# Fitting a nanobody to hemolysin expression modulating protein

How can a binder cover hydrophobic side chains while satisfying the charges around them? This site on the bacterial hemolysin expression modulating protein poses that problem: its helices display leucine, isoleucine and aromatic rings among acidic residues and arginines.

Target: MLKSPKAESNLREVYLLKFRKCSTTETLDKVFERILDKLNDEGGAINEITSLNGAYDHRRAEIYMKKIYDKIPASVWSLIPDDI

Starting nanobody: QVQLQESGGGLVQPGSSLRLSCAASGFTISSYWMHWVRQAPGKGPEWVSIIATKRNVTNYATSVKGRFSISRDNPSKTLYLQMNSLRPEDSAVYYCAREARGAYDGDPLANLDYRGQGTQVTVSS

In silico complex, binder last:
């Protein structure tokens, strides 16, 4: 099934809401890896994979900063270590 | 400072193989999703392949699927693109590129924050 551009732009938010149920990076990583493996097994499109990764990065930053953000500021990204 | 440097390009005949290398420095390559992008003369950039950070998950443009293979060696901080069964339409400058944190765009090309200078691949008989 072809996905509309509007539905694809919302996909990142859907993943972010799922990830917000995770409060530790250990749990977040396991949920992320399971979803990624499923997308990969199903032949998920690059835009779906990118949305998933964007949401994962966002939630990882929220856990590190102990804050909820609508959009992560550039200055916050510079504070997040590469290997949490 | 972030640096990416591609190598391994050349002039080859159709049906040949090449392996491209991308040396990364100034960042932890295993912590970023990495891409290959190519650009033929007079054309816009074309996304080629992606490799994930924590899994052996890869994805490819339809035009190269089954012929190209992306890989990464984290200890040596090197990204690779194995190109088999090369065709004249694969001729391009090939770039490795890093995906920015928090990727907000569905278009993979829009999410890239750094790339190297590129390596030329020319496939002609």
């Amino acid at each position: 099934m072809l996905k509309s551009p509007k539905a694809e732009s919302n996909l990142r938010e859907v993943y972010l809401l799922k990830f917000r149920k995770c409060s530790t990076t250990e749990t977040l990583d396991k949920v992320f890896e399971r979803i990624l493996d499923k997308l990969n097994d199903e032949g998920g499109a690059i835009n779906e994979i990118t949305s998933l990764n964007g949401a994962y990065d966002h939630r990882r930053a929220e856990i590190y900063m102990k804050k909820i953000y609508d959009k992560i500021p550039a200055s916050v990204w510079s504070l997040i270590p590469d290997d949490i | 400072q972030v640096q990416l440097q591609e190598s391994g390009g050349g002039l080859v005949q159709p049906g040949s193989s090449l392996r491209l290398s991308c040396a990364a420095s100034g960042f932890t390559i295993s912590s970023y999703w990495m891409h290959w992008v190519r650009q033929a003369p007079g054309k816009g950039p074309e996304w080629v392949s992606i490799i994930a950070t924590k899994r052996n998950v890869t994805n490819y443009a339809t035009s190269v699927k089954g012929r190209f293979s992306i890989s990464r060696d984290n200890p040596s901080k090197t990204l690779y693109l194995q190109m088999n069964s090369l065709r004249p339409e694969d001729s391009a400058v090939y770039y490795c590129a890093r995906e920015a944190r928090g990727a907000y765009d569905g278009d993979p090309l829009a999410n890239l924050d750094y790339r190297g200078q590129g390596t030329q691949v020319t496939v002609s008989s």

All structures here are computer models, and the outcomes are predicted from them rather than measured. Numbering is sequential along each chain and follows no antibody scheme. Every replacement is in the binder, and each design is compared with the working design, the best so far.

## 1. Tyr104→Asp

Tyr104 in CDR3 rests against target Arg12. Does an acid suit that neighbor?

Prediction: The design ranks lower. Asp104 still touches the arginine, while binder Lys54 approaches the like-charged target Arg60. Opposite charge alone is apparently not enough.

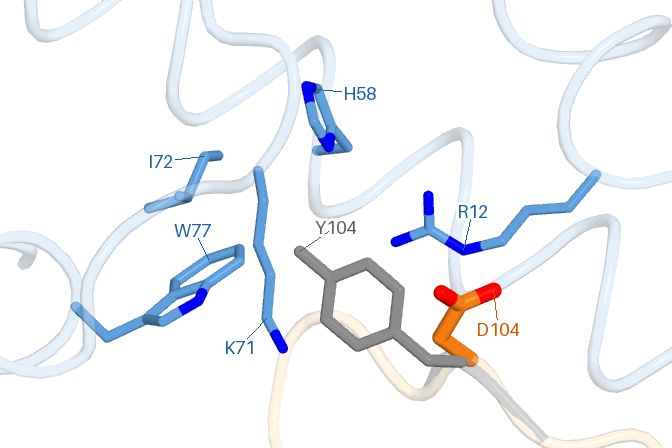
Tyr104→Asp, with the old side chain gray, the new one orange, and target residues including Arg12 and Trp77 blue. Throughout, dashed lines are the polar contacts of just the one model drawn; only those that persist from model to model count as bonds in the text.

## 2. Ile50→Thr

Ile50 in CDR2 lies against target Ile46. What does a smaller, polar residue do here?

Prediction: The replacement is expected to hurt. Thr50 only grazes that isoleucine, probably giving up hydrophobic contact.

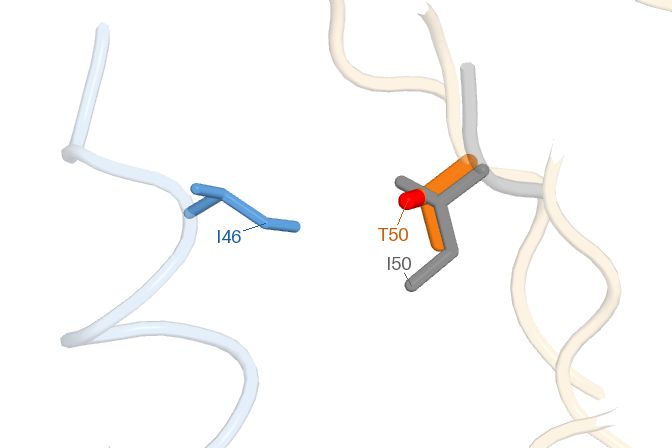
Ile50→Thr beside target Ile46.

## 3. Trp33→Tyr

Trp33 in CDR1 covers target Phe32, Leu36, Ile49 and Asn53, hydrogen-bonding to the last. How does tyrosine compare?

Prediction: It is computed to be strongly unfavorable. Tyr33 keeps only the packing against target Asn53, perhaps because its hydroxyl suits the hydrophobic patch poorly.

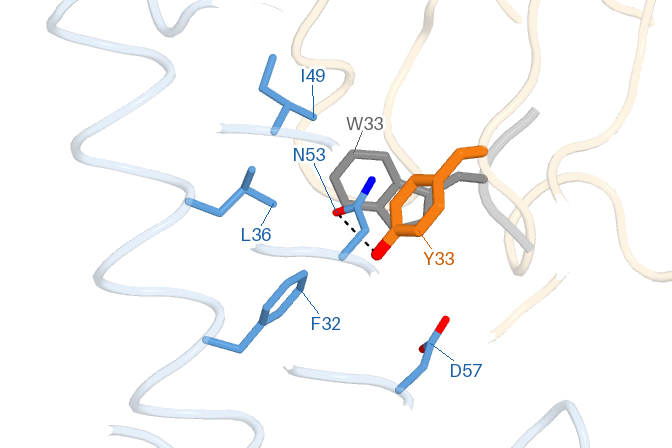
Trp33→Tyr with target Phe32, Leu36, Ile49 and Asn53.

## 4. Ile50→Met/Tyr104→Pro

Binder Ile50 contacts target Ile46, and binder Tyr104 meets target Arg12. What follows from a flexible chain at one and a rigid ring at the other?

Prediction: The pair ranks far lower. Both new residues make only glancing contact, the nanobody shifts, and its Glu99 loses a hydrogen bond to target Asn53. Either replacement could be responsible.

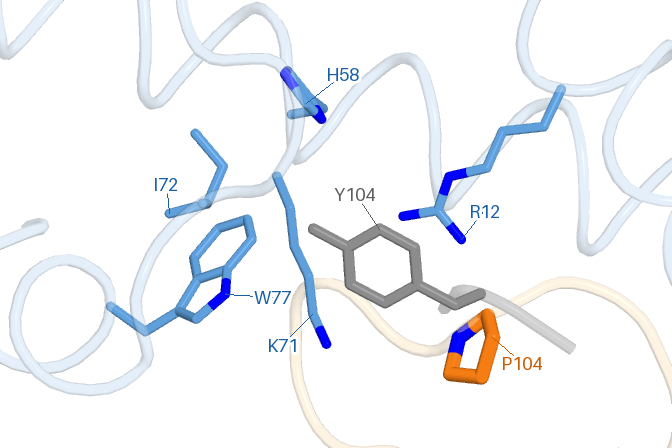
Tyr104→Pro with target Arg12, His58 and Trp77.

## 5. Lys54→Phe

Lys54 in CDR2 forms a salt bridge with target Asp29. Is an aromatic ring a fair exchange?

Prediction: The exchange is predicted to destabilize the complex. Phe54 leans on target Phe32, which seemingly does not repay the lost charge pair.

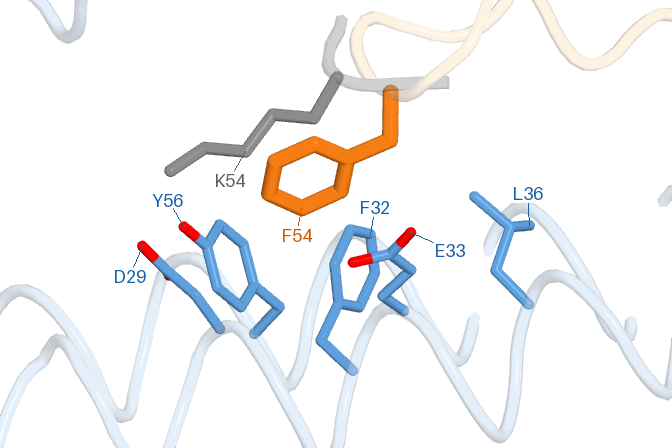
Lys54→Phe near target Asp29, Phe32 and Glu33.

## 6. Trp33→Phe

Binder Trp33 spans the hydrophobic patch and hydrogen-bonds to target Asn53. What about a ring with no polar group?

Prediction: This is computed to be favorable and becomes the working design. Phe33 contacts target Phe32, Ile49 and Asn53, giving up target Leu36 and the hydrogen bond. A compact, nonpolar ring may simply fit more comfortably.

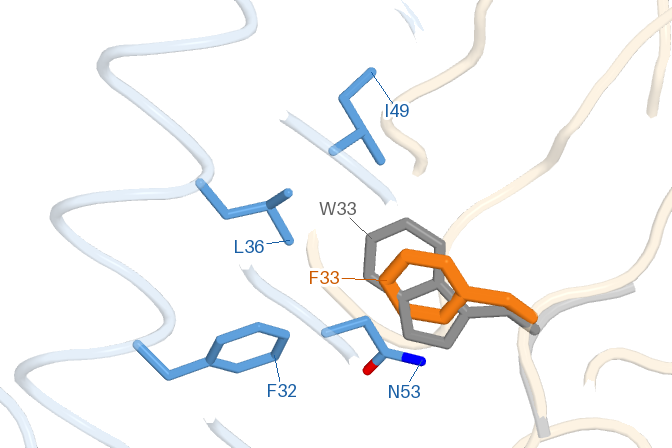
Trp33→Phe with target Phe32, Leu36, Ile49 and Asn53.

## 7. Thr53→Ser/Tyr104→Asp

Thr53 in CDR2 brushes target Phe32, while binder Tyr104 rests on target Arg12. How do two smaller residues fare?

Prediction: Together they are expected to help, and both are carried forward. Their own contacts hardly change, though binder Arg55 gains target Leu36. The contacts offer no clear explanation. Asp104 alone ranks lower in design 1, so context seems to matter.

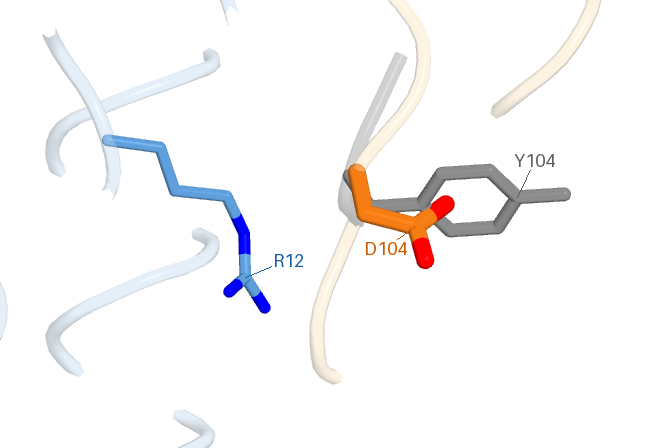
Tyr104→Asp beside target Arg12.

## 8. Arg101→Leu

Arg101 in CDR3 forms salt bridges with target Asp57 and Asp82 and touches target Trp77, but lies near the positive target Arg60. Is a neutral chain preferable?

Prediction: Leucine is predicted to be severely damaging. It touches target Asp57 and Trp77 without pairing charges, suggesting that the bridges outweigh any repulsion.

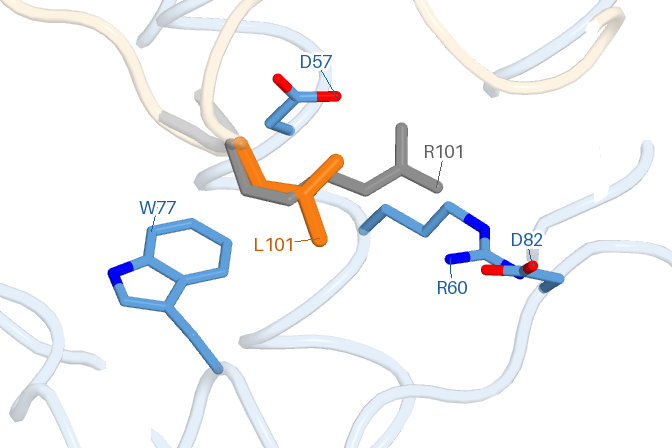
Arg101→Leu among target Asp57, Arg60, Trp77 and Asp82.

## 9. Tyr32→Asn

Tyr32 in CDR1 lies against target Asp82 and hydrogen-bonds to it. Can another hydrogen-bond donor serve?

Prediction: The design ranks much lower. Asn32, probably too short, makes no lasting contact, and binder Thr28 also lets go of that aspartate.

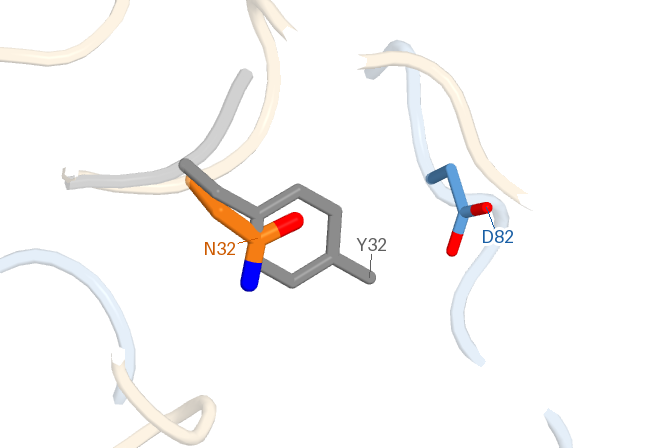
Tyr32→Asn beside target Asp82.

## 10. Phe33→Trp/Glu99→Asn

Binder Phe33 covers the hydrophobic patch, and Glu99 in CDR3 hydrogen-bonds to target Asn53. What if one grows and the other shrinks?

Prediction: The combination is computed to be unfavorable. Trp33 bonds to target Asn53, which Asn99 scarcely reaches. Binder Arg101 loses its bridge to target Asp57, a possible cost of the joint change.

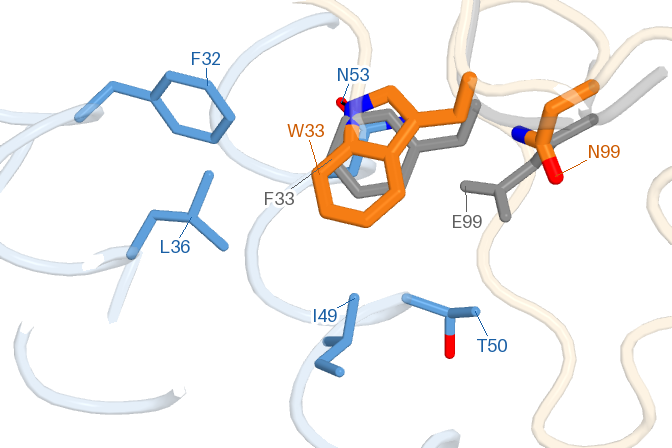
Phe33→Trp/Glu99→Asn with target Phe32, Ile49 and Asn53.

## 11. Arg101→Ser

Binder Arg101 links target Asp57 and Asp82. How does a small polar residue do between them?

Prediction: Serine ranks far lower. The model settles on no reliable placement for the nanobody, so new contacts cannot be read. Losing both charge and reach is a plausible cause.

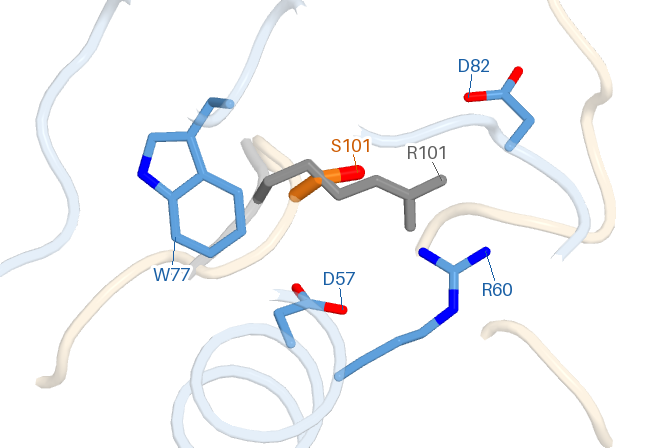
Arg101→Ser, laid onto the earlier design's pose, with target Asp57, Arg60, Trp77 and Asp82.

## 12. Arg55→Ser/Gly102→Leu

Arg55 in CDR2 forms salt bridges with target Glu33 and Asp37. In CDR3, the Gly102 backbone hydrogen-bonds to target Arg12 and Asp57. What does moving bulk between these loops do?

Prediction: It is expected to hurt greatly. Ser55 has no bridges, and Leu102 gains packing on target Asp57, His58, Ile72 and Trp77 but drops the bond to target Arg12. Either loss may contribute.

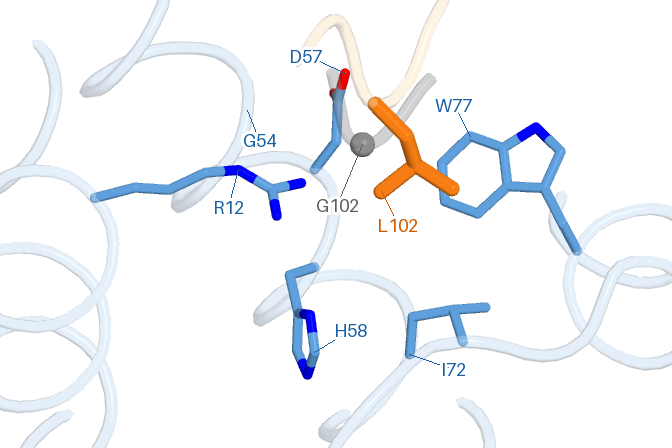
Gly102→Leu with target Arg12, Asp57, His58, Ile72 and Trp77.

## 13. Phe33→Trp

Binder Phe33 touches target Phe32, Ile49 and Asn53. How does tryptophan fare with binder Glu99 left in place?

Prediction: It is predicted to destabilize the complex substantially. Trp33 reaches target Leu36 and bonds to target Asn53 but leaves target Phe32, perhaps because of its bulk. The drop exceeds that of design 10, so Asn99 need not be at fault there.

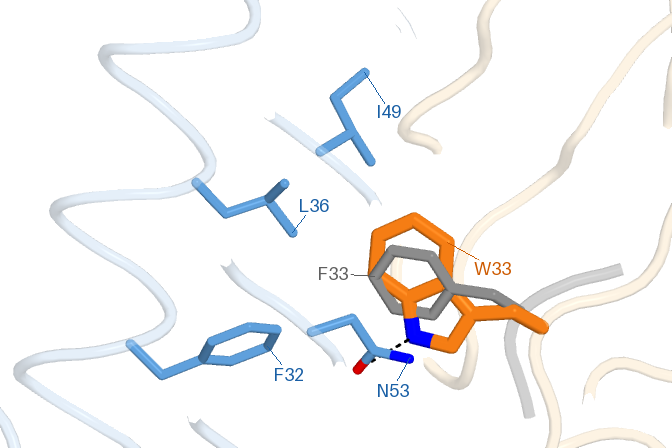
Phe33→Trp with target Phe32, Leu36, Ile49 and Asn53.

## 14. Ile50→Trp/Arg55→Thr

Binder Ile50 meets target Ile46, and binder Arg55 pairs with target Glu33 and Asp37. Can added surface stand in for charge?

Prediction: The pair is predicted to be tolerated, ranking about level, and the working design stays. Trp50 spreads over target Asn40, Ile46 and Ile49, possibly offsetting the bridges that Thr55 cannot make.

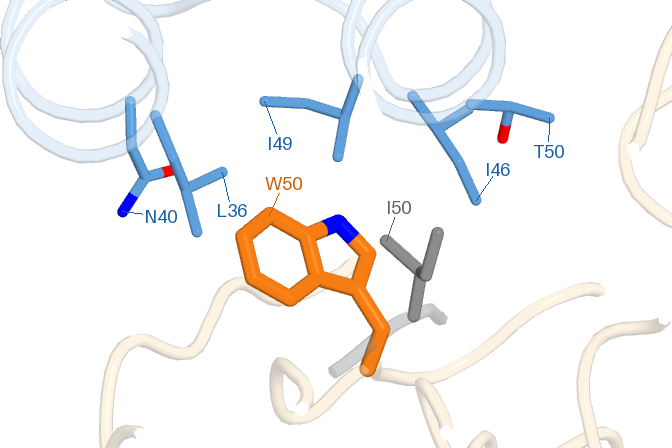
Ile50→Trp with target Asn40, Ile46 and Ile49.

## 15. Ile29→Phe

Ile29 in CDR1 has no persistent contact with the target. Does a ring there matter?

Prediction: Phe29 is predicted to be advantageous and joins the working design. It makes no steady contact either, while binder Val57 gains target Leu39. The effect is presumably indirect, perhaps through loop shape.

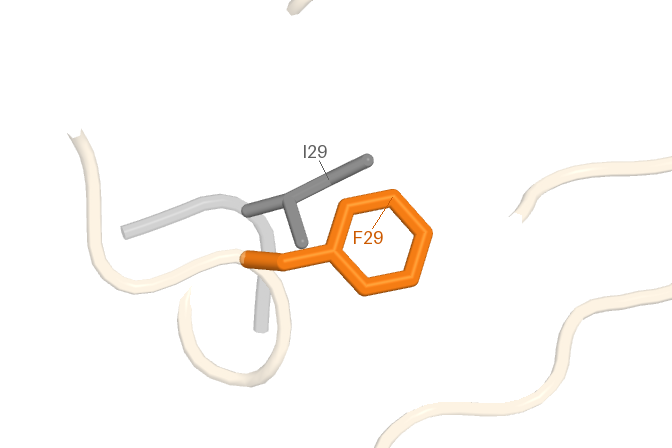
Ile29→Phe, with no target residue close enough to be drawn.

## 16. Phe33→Arg

Binder Phe33 sits on target Phe32, Ile49 and Asn53. With acids nearby, what does a positive charge bring?

Prediction: Arginine is computed to be unfavorable. It forms a salt bridge with target Asp57 but abandons both hydrophobic partners, which appear to be worth more.

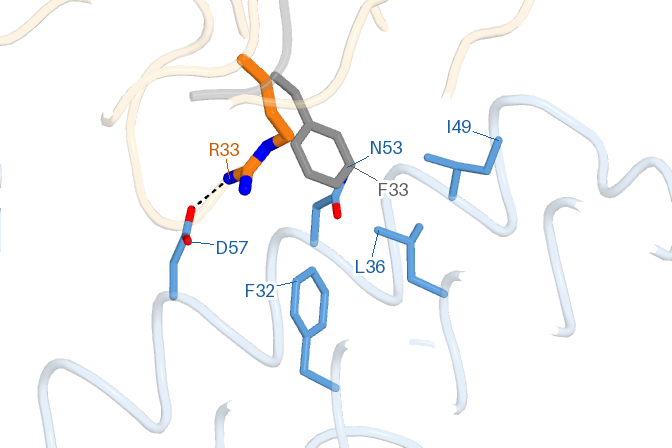
Phe33→Arg with target Phe32, Ile49, Asn53 and Asp57.

## 17. Gly106→Tyr

Gly106 in CDR3 only skims target Glu8. What does a large side chain change?

Prediction: The ranking is essentially unchanged, and glycine stays. Tyr106 lies against the glutamate, a contact that seems to add little.

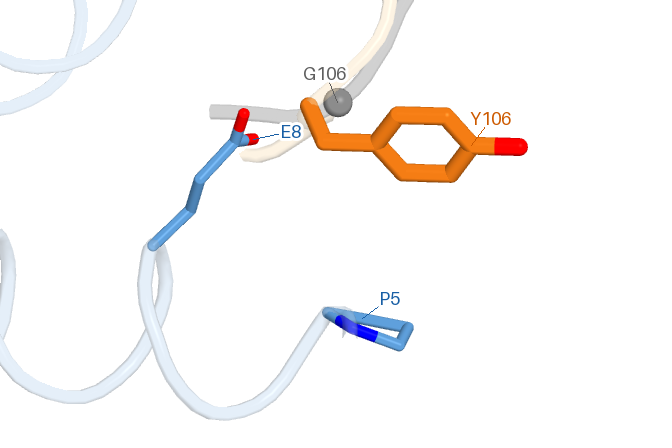
Gly106→Tyr near target Pro5 and Glu8.

## 18. Phe33→Trp

Binder Phe33 still contacts target Phe32, Ile49 and Asn53. Does having Phe29 in the same loop alter the response to tryptophan?

Prediction: The replacement is again expected to hurt. Trp33 trades target Phe32 for target Leu36 and a bond to target Asn53, while several CDR2 contacts lapse. The larger ring may unsettle its neighbors.

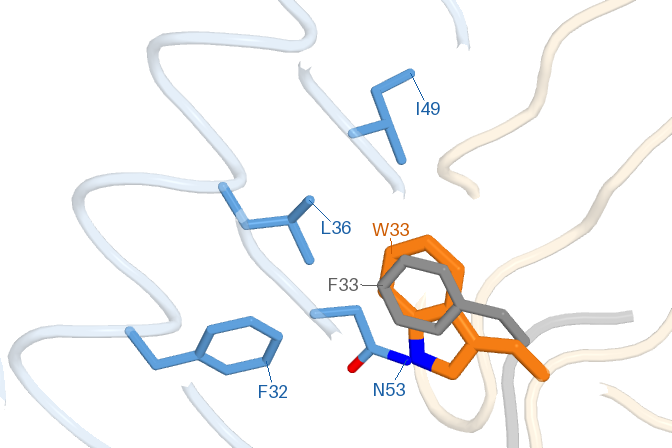
Phe33→Trp among target Phe32, Leu36, Ile49 and Asn53.

## 19. Asn111→Pro

Asn111 in CDR3 lightly touches target Thr50. What happens when its backbone is constrained?

Prediction: Proline is predicted to be highly damaging. The nanobody shifts, Pro111 grazes target Ser4, and binder Thr28 loses its bond to target Asp82. Proline probably reshapes the loop.

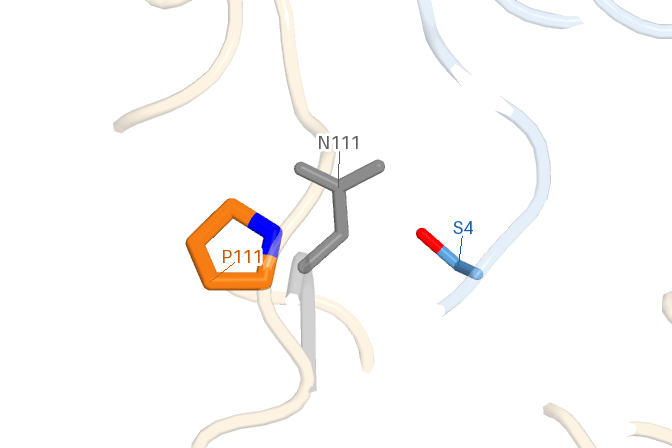
Asn111→Pro near target Ser4, with the old binder laid onto the new pose.

## What the target wants

The best design carries Ile29→Phe/Trp33→Phe/Thr53→Ser/Tyr104→Asp. It ranks far higher than the start, and its interface is modeled with confidence.

Final nanobody: QVQLQESGGGLVQPGSSLRLSCAASGFTFSSYFMHWVRQAPGKGPEWVSIIASKRNVTNYATSVKGRFSISRDNPSKTLYLQMNSLRPEDSAVYYCAREARGADDGDPLANLDYRGQGTQVTVSS

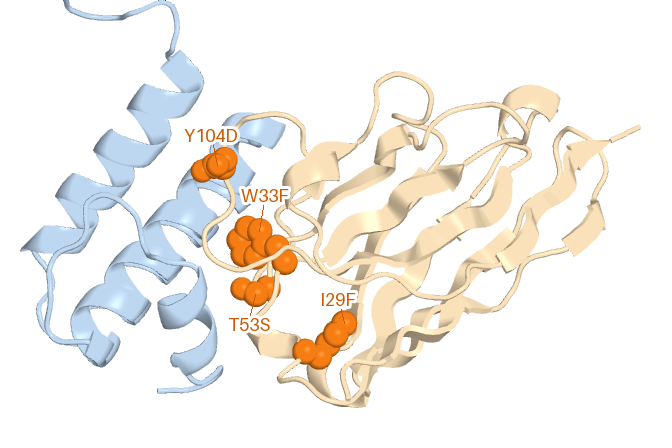
The final complex, target pale blue and binder pale orange, with side chains that differ from the start as orange spheres.

The predictions favor a compact, nonpolar ring at binder position 33, facing target Phe32 and Ile49, with a hydrophobic residue at binder position 50 over target Ile46. They also favor long side chains reaching the acids: binder Arg101 between target Asp57 and Asp82, and binder Tyr32 bonded to the latter.

In CDR2, Lys54 and Arg55 complement further target acids, although Thr55 is tolerated alongside Trp50. Binder Phe29 seems to help indirectly, and Ser53 and Asp104 are favored as a pair.

The models argue against hydroxyl, charge or extra bulk at binder position 33, against shortening binder Tyr32 or Arg101, and against proline at binder position 111. A new contact is generally not expected to repay the loss of these established ones.